Biochemist: This site on a DUF493 domain-containing protein from Gammaproteobacteria mixes greasy side chains with charged groups and exposed strand backbone. A binder has to cover the hydrocarbon without leaving polar groups stripped of water and short of partners.

The target is: MNSKTPPDQTCSQDGFDLIDYPCDFAFKALCRVDKSAAESASEVMRQLVLAHVPESSLIETHVNQSRTGKFESVTLTVHLTAREELEAIYRSVSASPLVVMTL

The starting minibinder, of 92 residues, is: GNKDKIEELEEIKDFLIDVEKDDKLINILPFVLFLLGKIVKGMPGEFKKENIELLKLAKKNKKSEKVLKKVKKFIRKIIKELEKKIKELKKQ

Backbone model:
Amino acid sequence: MNSKTPPDQTCSQDGFDLIDYPCDFAFKALCRVDKSAAESASEVMRQLVLAHVPESSLIETHVNQSRTGKFESVTLTVHLTAREELEAIYRSVSASPLVVMTL
Amino acid sequence: GNKDKIEELEEIKDFLIDVEKDDKLINILPFVLFLLGKIVKGMPGEFKKENIELLKLAKKNKKSEKVLKKVKKFIRKIIKELEKKIKELKKQ
């Protein structure tokens, strides 16, 4: 019998465990557009996702720009094999200063 | 300025409308409710209380149409609260 320290229980663990893996998951992020930036918000979001999954897992990218062009909604459909991938992507995307909101 | 904040709130509102209409929302109710906790943080305390109650229901009743209807109604309440904030900023 192996002794182990249980991880701290947080409500974030419960949410990620309620998704059935493997799955194709659509990440939605509302982003600010910085016209002076070298890379678009969608390219930054793609890079954040690809830090955690292979390129073959990123199935589709869909972008809608706001009427003024100051915001864009980025939807990234990603094949996930485990909760660790979802959790890592969500943390990376949510931490980006470009992201107003993610669901 | 107020113009930038109003536009941001309008875009958040439109984003939530898309989420509410998404046919696959029923499959991710606990996850969506967890994330909505971030939005309701700046709203009256009843929003946080309802978010917590619905999260408990969604965890207990996976893929329940009854819970889905409650969550859609809650998203519409959030949208209305955003509309109220937008109106107040436009008066300034």

How do they meet?

Structural biologist: Every structure and outcome here comes from computational prediction, with no experimental confirmation. The binder's first helix lies across the target's strands, with its Phe15 against target Lys28, Leu30, Met101 and Leu103. From the third helix, binder Phe31 reaches target Phe16, Ile19 and Phe25.

Biochemist: Is the binder improved by tyrosine in place of its Ile28 and lysine in place of its Leu35?

Structural biologist: It appears so in the prediction, and this becomes the current lead. Ile28, in a binder loop, only grazes target Phe25. Tyrosine rests against target Ile19 and Phe25 and hydrogen-bonds to the Ala26 backbone, plausibly satisfying a greasy patch and a polar group together. Binder Lys35 keeps leucine's contact with target Leu103 but loses Tyr90. Neither swap can take sole credit.

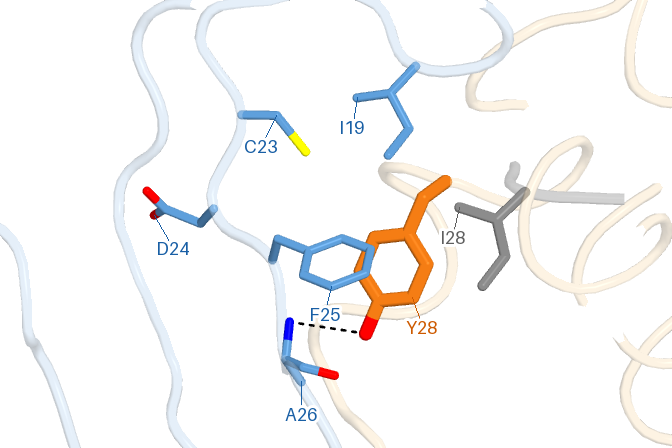
Tyrosine (orange) in place of binder Ile28 (gray), with target residues including Ile19, Phe25 and Ala26 in blue. Here and below, any dashes link polar atoms that lie close in one sampled model; the discussion ignores those that don't recur across predictions.

Biochemist: Aspartate in place of Glu11 would impair recognition of the target. True?

Structural biologist: Not true; predicted recognition stays steady, and the lead stands. The shorter acid on the first helix still touches target Phe71 but loses the hydrogen bond to Ser66, suggesting that this bond contributes little.

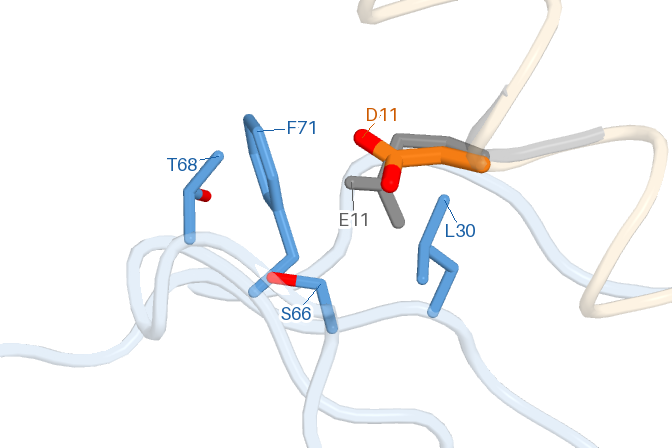
Aspartate in place of binder Glu11, with target Ser66 and Phe71.

Biochemist: Does valine in place of Glu7, with aspartate in place of Glu11, weaken or strengthen the grip?

Structural biologist: Neither; the modelled grip is essentially unchanged, so neither is kept. Valine gives up the salt bridge to target Lys70 and only brushes Phe71, while aspartate again misses target Ser66. Competition from water may limit the value of these polar links.

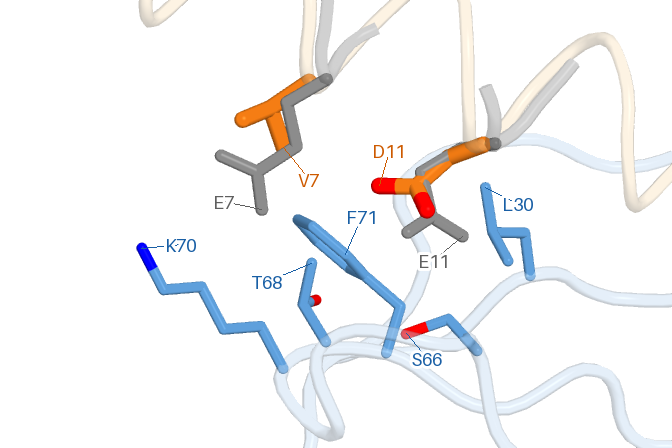
Valine in place of binder Glu7 and aspartate in place of Glu11, with target Ser66, Lys70 and Phe71.

Biochemist: Is the binder improved by tryptophan in place of Asp22 and methionine in place of Lys24?

Structural biologist: It appears not; predicted binding worsens, and the lead stays. The loop tryptophan touches target Ala26 as well as Lys28, but methionine on the second helix loses lysine's contacts with target Asp24 and Thr77. Binder Asn27 also loses its hydrogen bond to the target's Asp24 backbone. The added bulk apparently fails to repay those losses.

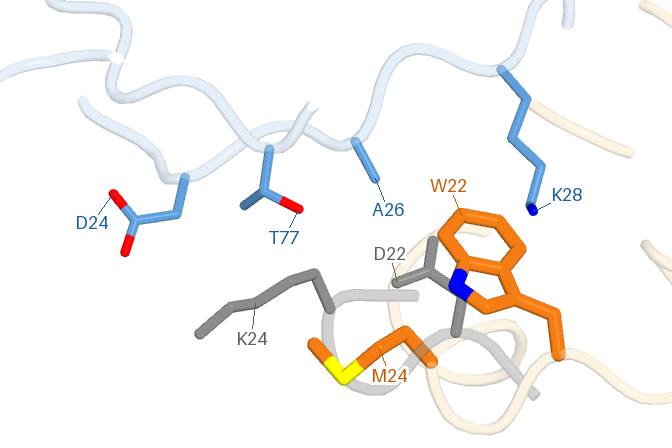
Tryptophan in place of binder Asp22 and methionine in place of Lys24, with target Asp24, Ala26, Lys28 and Thr77.

Biochemist: Tyrosine in place of Lys35 would impair recognition. True?

Structural biologist: True, recognition is predicted to suffer, so lysine stays. The ring reaches target Met101 and Thr102 in addition to Leu103, yet binder Asp18 loses its hydrogen bond to target Ser73, and binder Lys24 leaves target Thr77. Accommodating the ring may disturb the fit elsewhere.

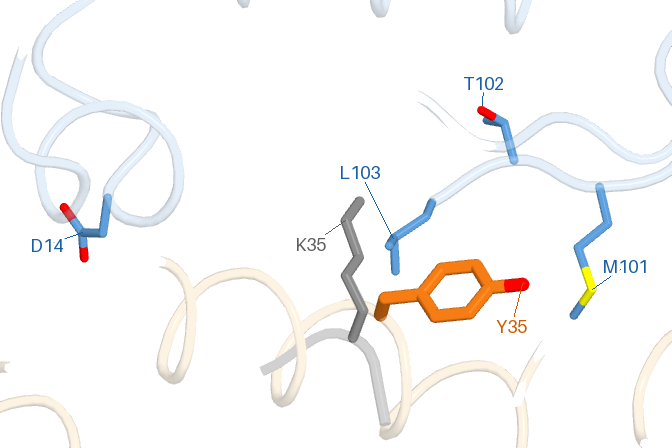
Tyrosine in place of binder Lys35, with target Met101, Thr102 and Leu103.

Biochemist: Do proline in place of Glu7 and serine in place of Glu11 weaken or strengthen the grip?

Structural biologist: Neither; the computed grip is about the same, and the lead holds. The salt bridge to target Lys70 and the hydrogen bond to Ser66 disappear, while serine sits against target Leu30 and Phe71. Even proline, usually awkward in a helix, seems tolerated this near the helix's start.

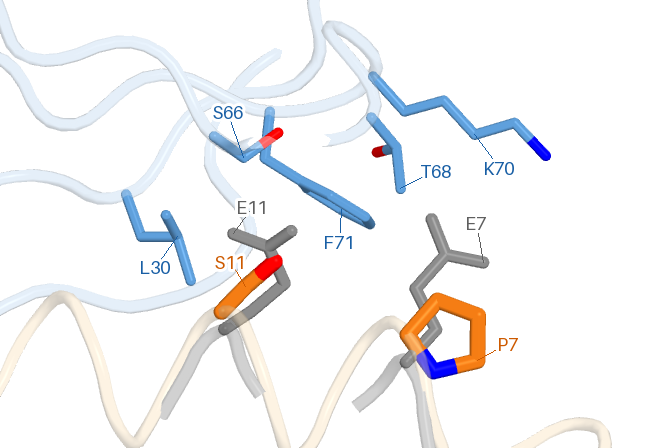
Proline in place of binder Glu7 and serine in place of Glu11, with target Leu30, Ser66, Lys70 and Phe71.

Biochemist: Is the binder improved by alanine in place of Glu11, asparagine in place of Asp14, tryptophan in place of Phe15 and isoleucine in place of Lys59?

Structural biologist: It appears not; predicted binding hardly changes, and none is adopted. Tryptophan covers much the same strand surface as phenylalanine. Alanine meets target Leu30 and Phe71, asparagine forfeits the salt bridge to target Arg67, and isoleucine, like lysine, scarcely reaches target Leu18.

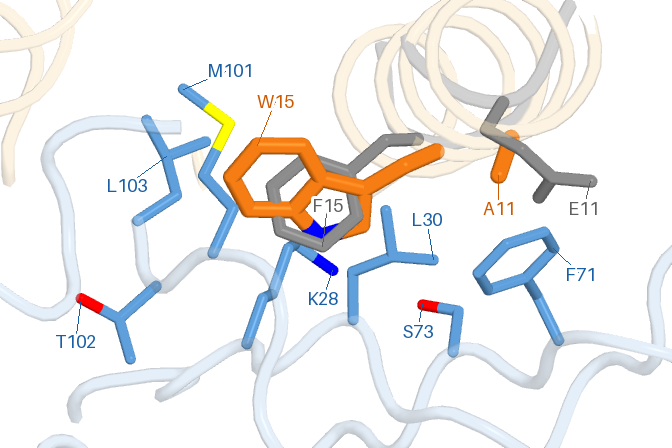
Tryptophan in place of binder Phe15 and alanine in place of Glu11, with target Lys28, Leu30, Phe71 and Met101.

Biochemist: Asparagine in place of Asp14, with leucine in place of Lys59, would impair recognition. True?

Structural biologist: Not true; modelled recognition holds steady, as does the lead. Binder positions 10 and 14 both lose their salt bridges to target Arg67, which suggests that this pairing is dispensable. Leucine on the fourth helix only skims target Leu18.

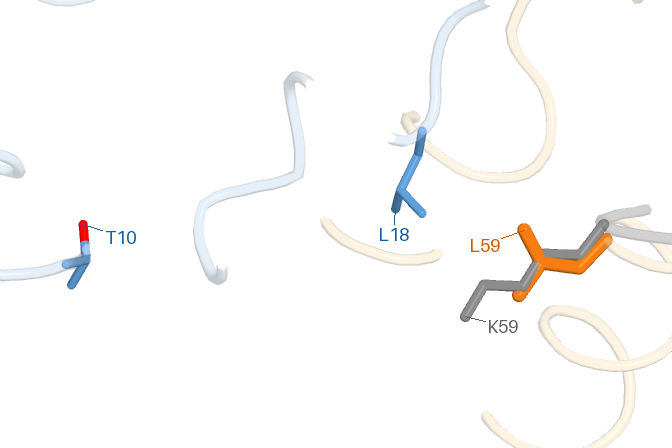
Leucine in place of binder Lys59, with target Thr10 and Leu18.

Biochemist: Take leucine in place of Ile12, serine in place of Asn27, alanine in place of Pro30 and leucine in place of Phe31. Is the grip weaker or stronger?

Structural biologist: Weaker, by prediction, so the variant is dropped. Serine loses asparagine's contact with target Cys23 and its hydrogen bond to the Asp24 backbone. Binder Leu31 keeps target Phe16, Ile19 and Phe25 but misses Gly15 and Tyr90. The other swaps preserve their partners. The lost backbone bond is a plausible cause, though it is not isolated.

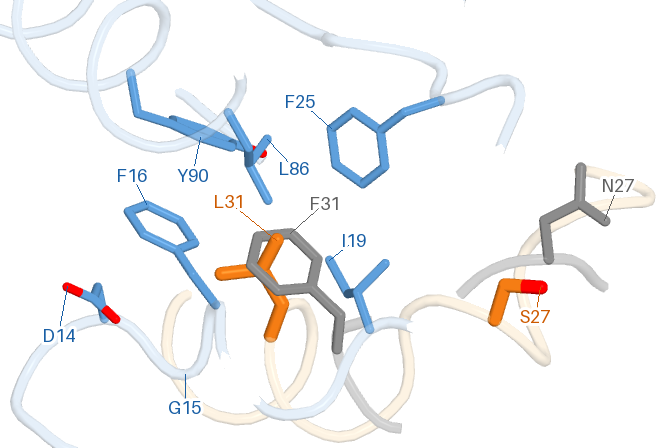
Leucine in place of binder Phe31 and serine in place of Asn27, with target Phe16, Ile19, Phe25 and Tyr90.

Biochemist: Is the binder improved by arginine in place of Glu7, glycine in place of Asp18, tryptophan in place of Asn27 and arginine in place of Lys62?

Structural biologist: It appears not; computed binding worsens, and the lead remains. Binder Arg7 brings positive charge close to target Lys70, glycine loses the hydrogen bonds to target Asn64 and Ser73, and tryptophan finds no lasting partner. Binder positions 27 and 28 both release the target's backbone, although binder Arg62 keeps the salt bridge to target Asp20. Repulsion and lost hydrogen bonds may share the blame.

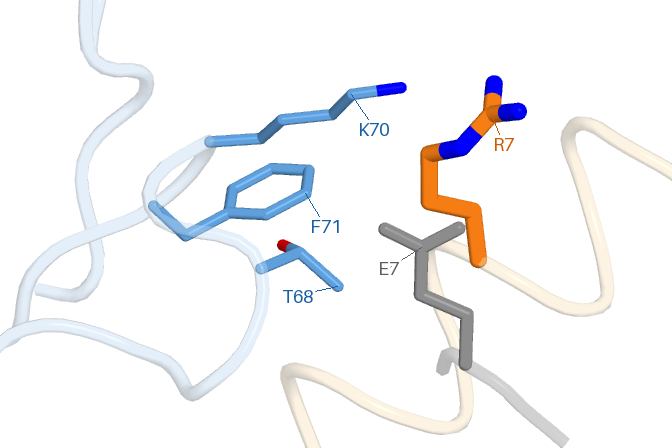
Arginine in place of binder Glu7, with target Thr68, Lys70 and Phe71.

Biochemist: Methionine in place of Ile12 would impair recognition. True?

Structural biologist: Not true; recognition is predicted to improve, making this the current lead. Both side chains reach from the first helix to target Met101, so the contacts do not explain the gain. Perhaps flexible, unbranched methionine settles against it more comfortably.

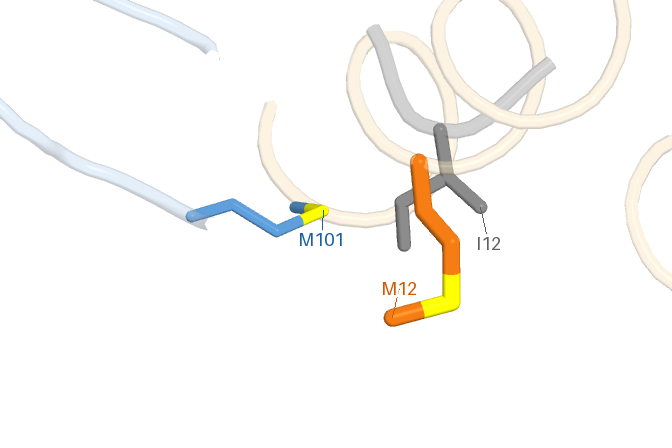
Methionine in place of binder Ile12, with target Met101.

Biochemist: Do histidine in place of Asp14, isoleucine in place of Phe15, glutamate in place of Lys24 and glutamine in place of Leu25 weaken or strengthen the grip?

Structural biologist: They strengthen the predicted grip, and all enter the lead. Isoleucine touches target Leu30 and Ser73, a smaller footprint than phenylalanine's. Glutamate loses target Asp24 and Thr77, and neither histidine nor glutamine has a stable partner. Meanwhile, binder Asp4 gains a salt bridge to target Lys70, and binder Glu7 a hydrogen bond to target Ser66. The first helix may seat better, but no single swap can be credited.

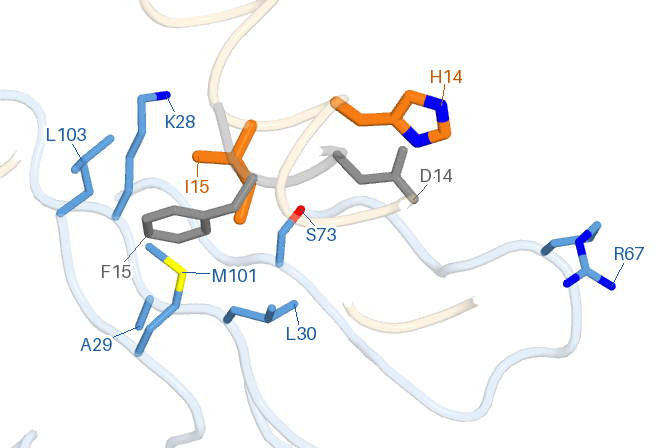
Isoleucine in place of binder Phe15 and histidine in place of Asp14, with target Leu30, Arg67 and Ser73.

Biochemist: Is the binder improved by glutamine in place of Ile39?

Structural biologist: It appears not; expected binding is about the same, so isoleucine stays. Glutamine on the third helix still leans on target Met101, perhaps because its methylene groups supply enough nonpolar surface.

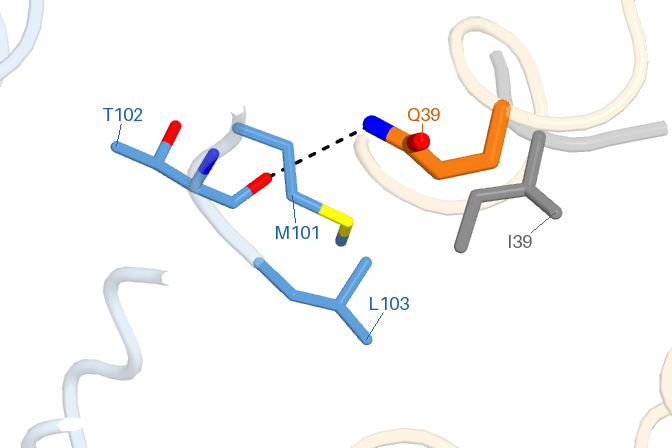
Glutamine in place of binder Ile39, with target Met101, Thr102 and Leu103.

Biochemist: Tryptophan in place of Glu10, with phenylalanine in place of Met12, would impair recognition. True?

Structural biologist: True, modelled recognition is impaired, and neither is kept. Tryptophan trades a salt bridge with target Arg67 for a glancing touch, while phenylalanine still meets target Met101. Binder Glu7 also loses hydrogen bonds to the backbone of target Thr68, Gly69 and Lys70, so the rings may unsettle the helix beside that loop.

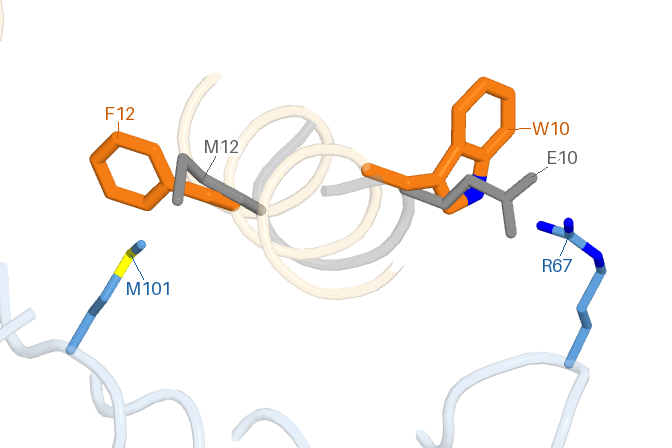
Phenylalanine in place of binder Met12 and tryptophan in place of Glu10, with target Arg67 and Met101.

Biochemist: Do tyrosine in place of Phe34 and leucine in place of Lys59 weaken or strengthen the grip?

Structural biologist: They greatly weaken the predicted grip, and the lead stands. Binder Phe34, on the third helix, lies against target Gln13, Asp14, Gly15 and Leu18. Tyrosine loses target Asp14, while leucine now presses on target Leu18. Since that leucine is tolerated in an earlier variant, suspicion falls on tyrosine's hydroxyl, which may be costly to bury, though the lead has changed in between.

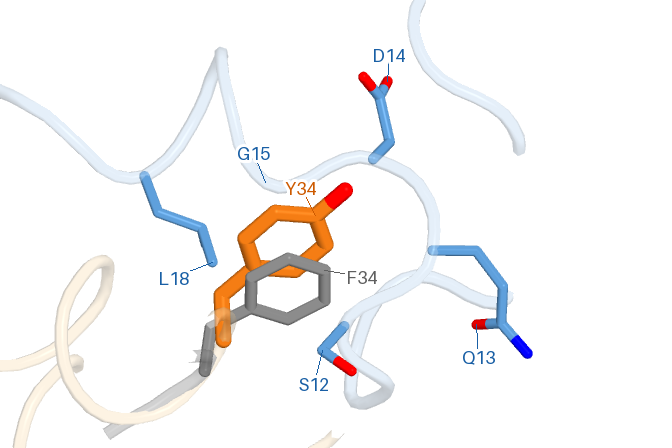
Tyrosine in place of binder Phe34, with target Gln13, Asp14, Gly15 and Leu18.

Biochemist: Is the binder improved by proline in place of Met12 and leucine in place of Pro30?

Structural biologist: It appears not; predicted binding is far worse, and both are discarded. They still touch target Met101 and Leu18, respectively, but the binder shifts, and its Asp4 and Glu7 lose their links to target Lys70 and Ser66. Proline, lacking a backbone NH, may distort the middle of the first helix, and the larger leucine could contribute.

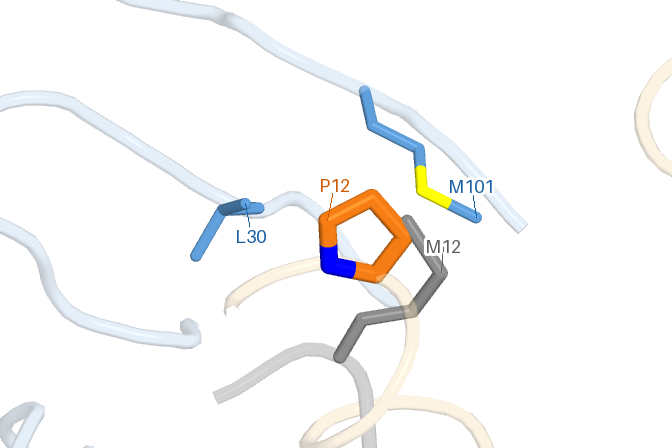
Proline in place of binder Met12, with target Leu30 and Met101.

Biochemist: Arginine in place of Glu24, with valine in place of Phe31, would impair recognition. True?

Structural biologist: Not true; computed recognition improves, and this becomes the current lead. Where glutamate has no lasting contact, arginine forms a salt bridge with target Glu60. Valine gives up target Leu86 and Tyr90 but keeps Gly15, Phe16, Ile19 and Phe25, and binder Lys63 gains a salt bridge to target Asp20. Better charge pairing may explain the gain, with valine's share unresolved.

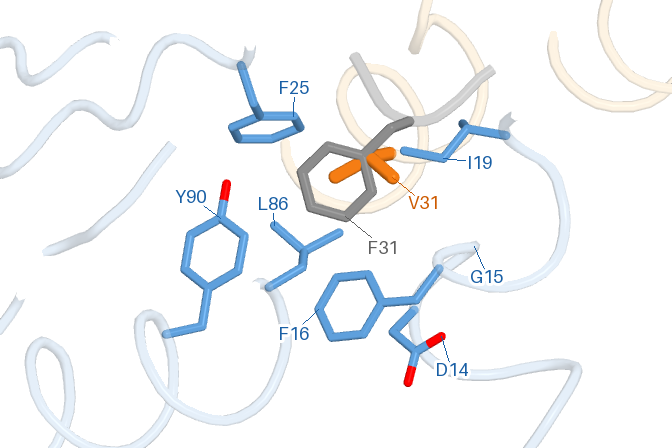
Valine in place of binder Phe31, with target Phe16, Ile19, Phe25, Leu86 and Tyr90.

Biochemist: Does histidine in place of Leu55 weaken or strengthen the grip?

Structural biologist: Neither; the modelled grip is essentially unchanged, so leucine stays. It makes no consistent contact from the fourth helix, and histidine merely brushes target Gln13, suggesting a peripheral position.

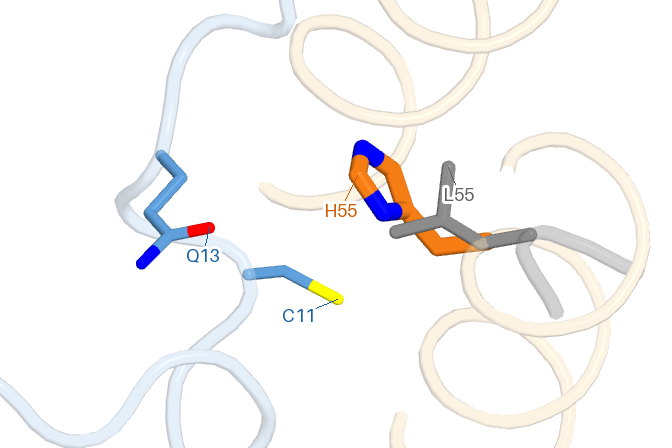
Histidine in place of binder Leu55, with target Cys11 and Gln13.

Biochemist: Is the binder improved by aspartate in place of Tyr28?

Structural biologist: It appears not; predicted binding worsens sharply, and tyrosine stays. Aspartate loses the ring's contacts with target Ile19, Cys23 and Phe25, along with the hydrogen bond to the Ala26 backbone, and the binder moves on the target. A short, charged side chain probably can neither cover this greasy patch nor reach that backbone.

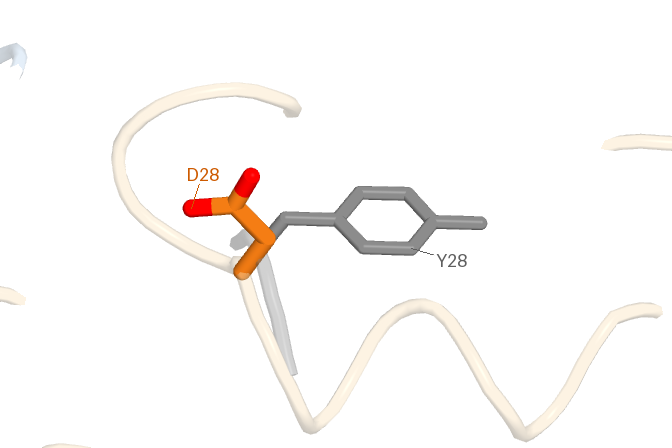
Aspartate in place of binder Tyr28, with the old binder laid onto the new pose and no target residue near enough to draw.

Biochemist: Which design is best overall?

Structural biologist: The current lead, carrying Met12, His14, Ile15, Arg24, Gln25, Tyr28, Val31 and Lys35. It is predicted to bind far better than the start, and its interface is modelled with confidence.

Its sequence is: GNKDKIEELEEMKHILIDVEKDDRQINYLPVVLFKLGKIVKGMPGEFKKENIELLKLAKKNKKSEKVLKKVKKFIRKIIKELEKKIKELKKQ

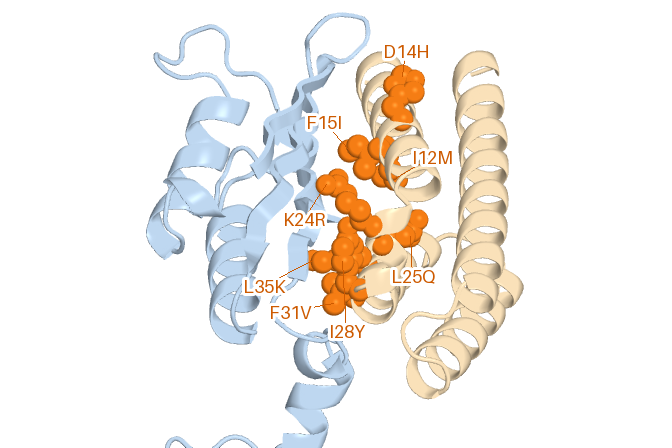
The whole final complex, with the target pale blue, the binder pale orange and side chains that differ from the start as orange spheres.

Biochemist: What does this target want from a binder?

Structural biologist: The predictions favor nonpolar packing combined with hydrogen bonds to the target's backbone. The clearest case is tyrosine at binder position 28, covering target Ile19 and Phe25 while bonding to Ala26. Single swaps also favor methionine over isoleucine at position 12, against target Met101, and lysine over tyrosine at 35, beside target Leu103.

Grouped swaps give less certain support to phenylalanine at binder position 34, compact hydrophobic residues at 15 and 31, asparagine at 27, and arginine at 24 facing target Glu60. Binder positions 11, 14, 39 and 55 tolerate the replacements tried, and several salt bridges appear expendable.

The predictions argue most directly against aspartate at binder position 28. More tentatively, they disfavor proline or phenylalanine at 12, a ring hydroxyl at 34, and positive charge at 7 beside target Lys70. Extra bulk is no reliable gain here, even when it touches more of the target.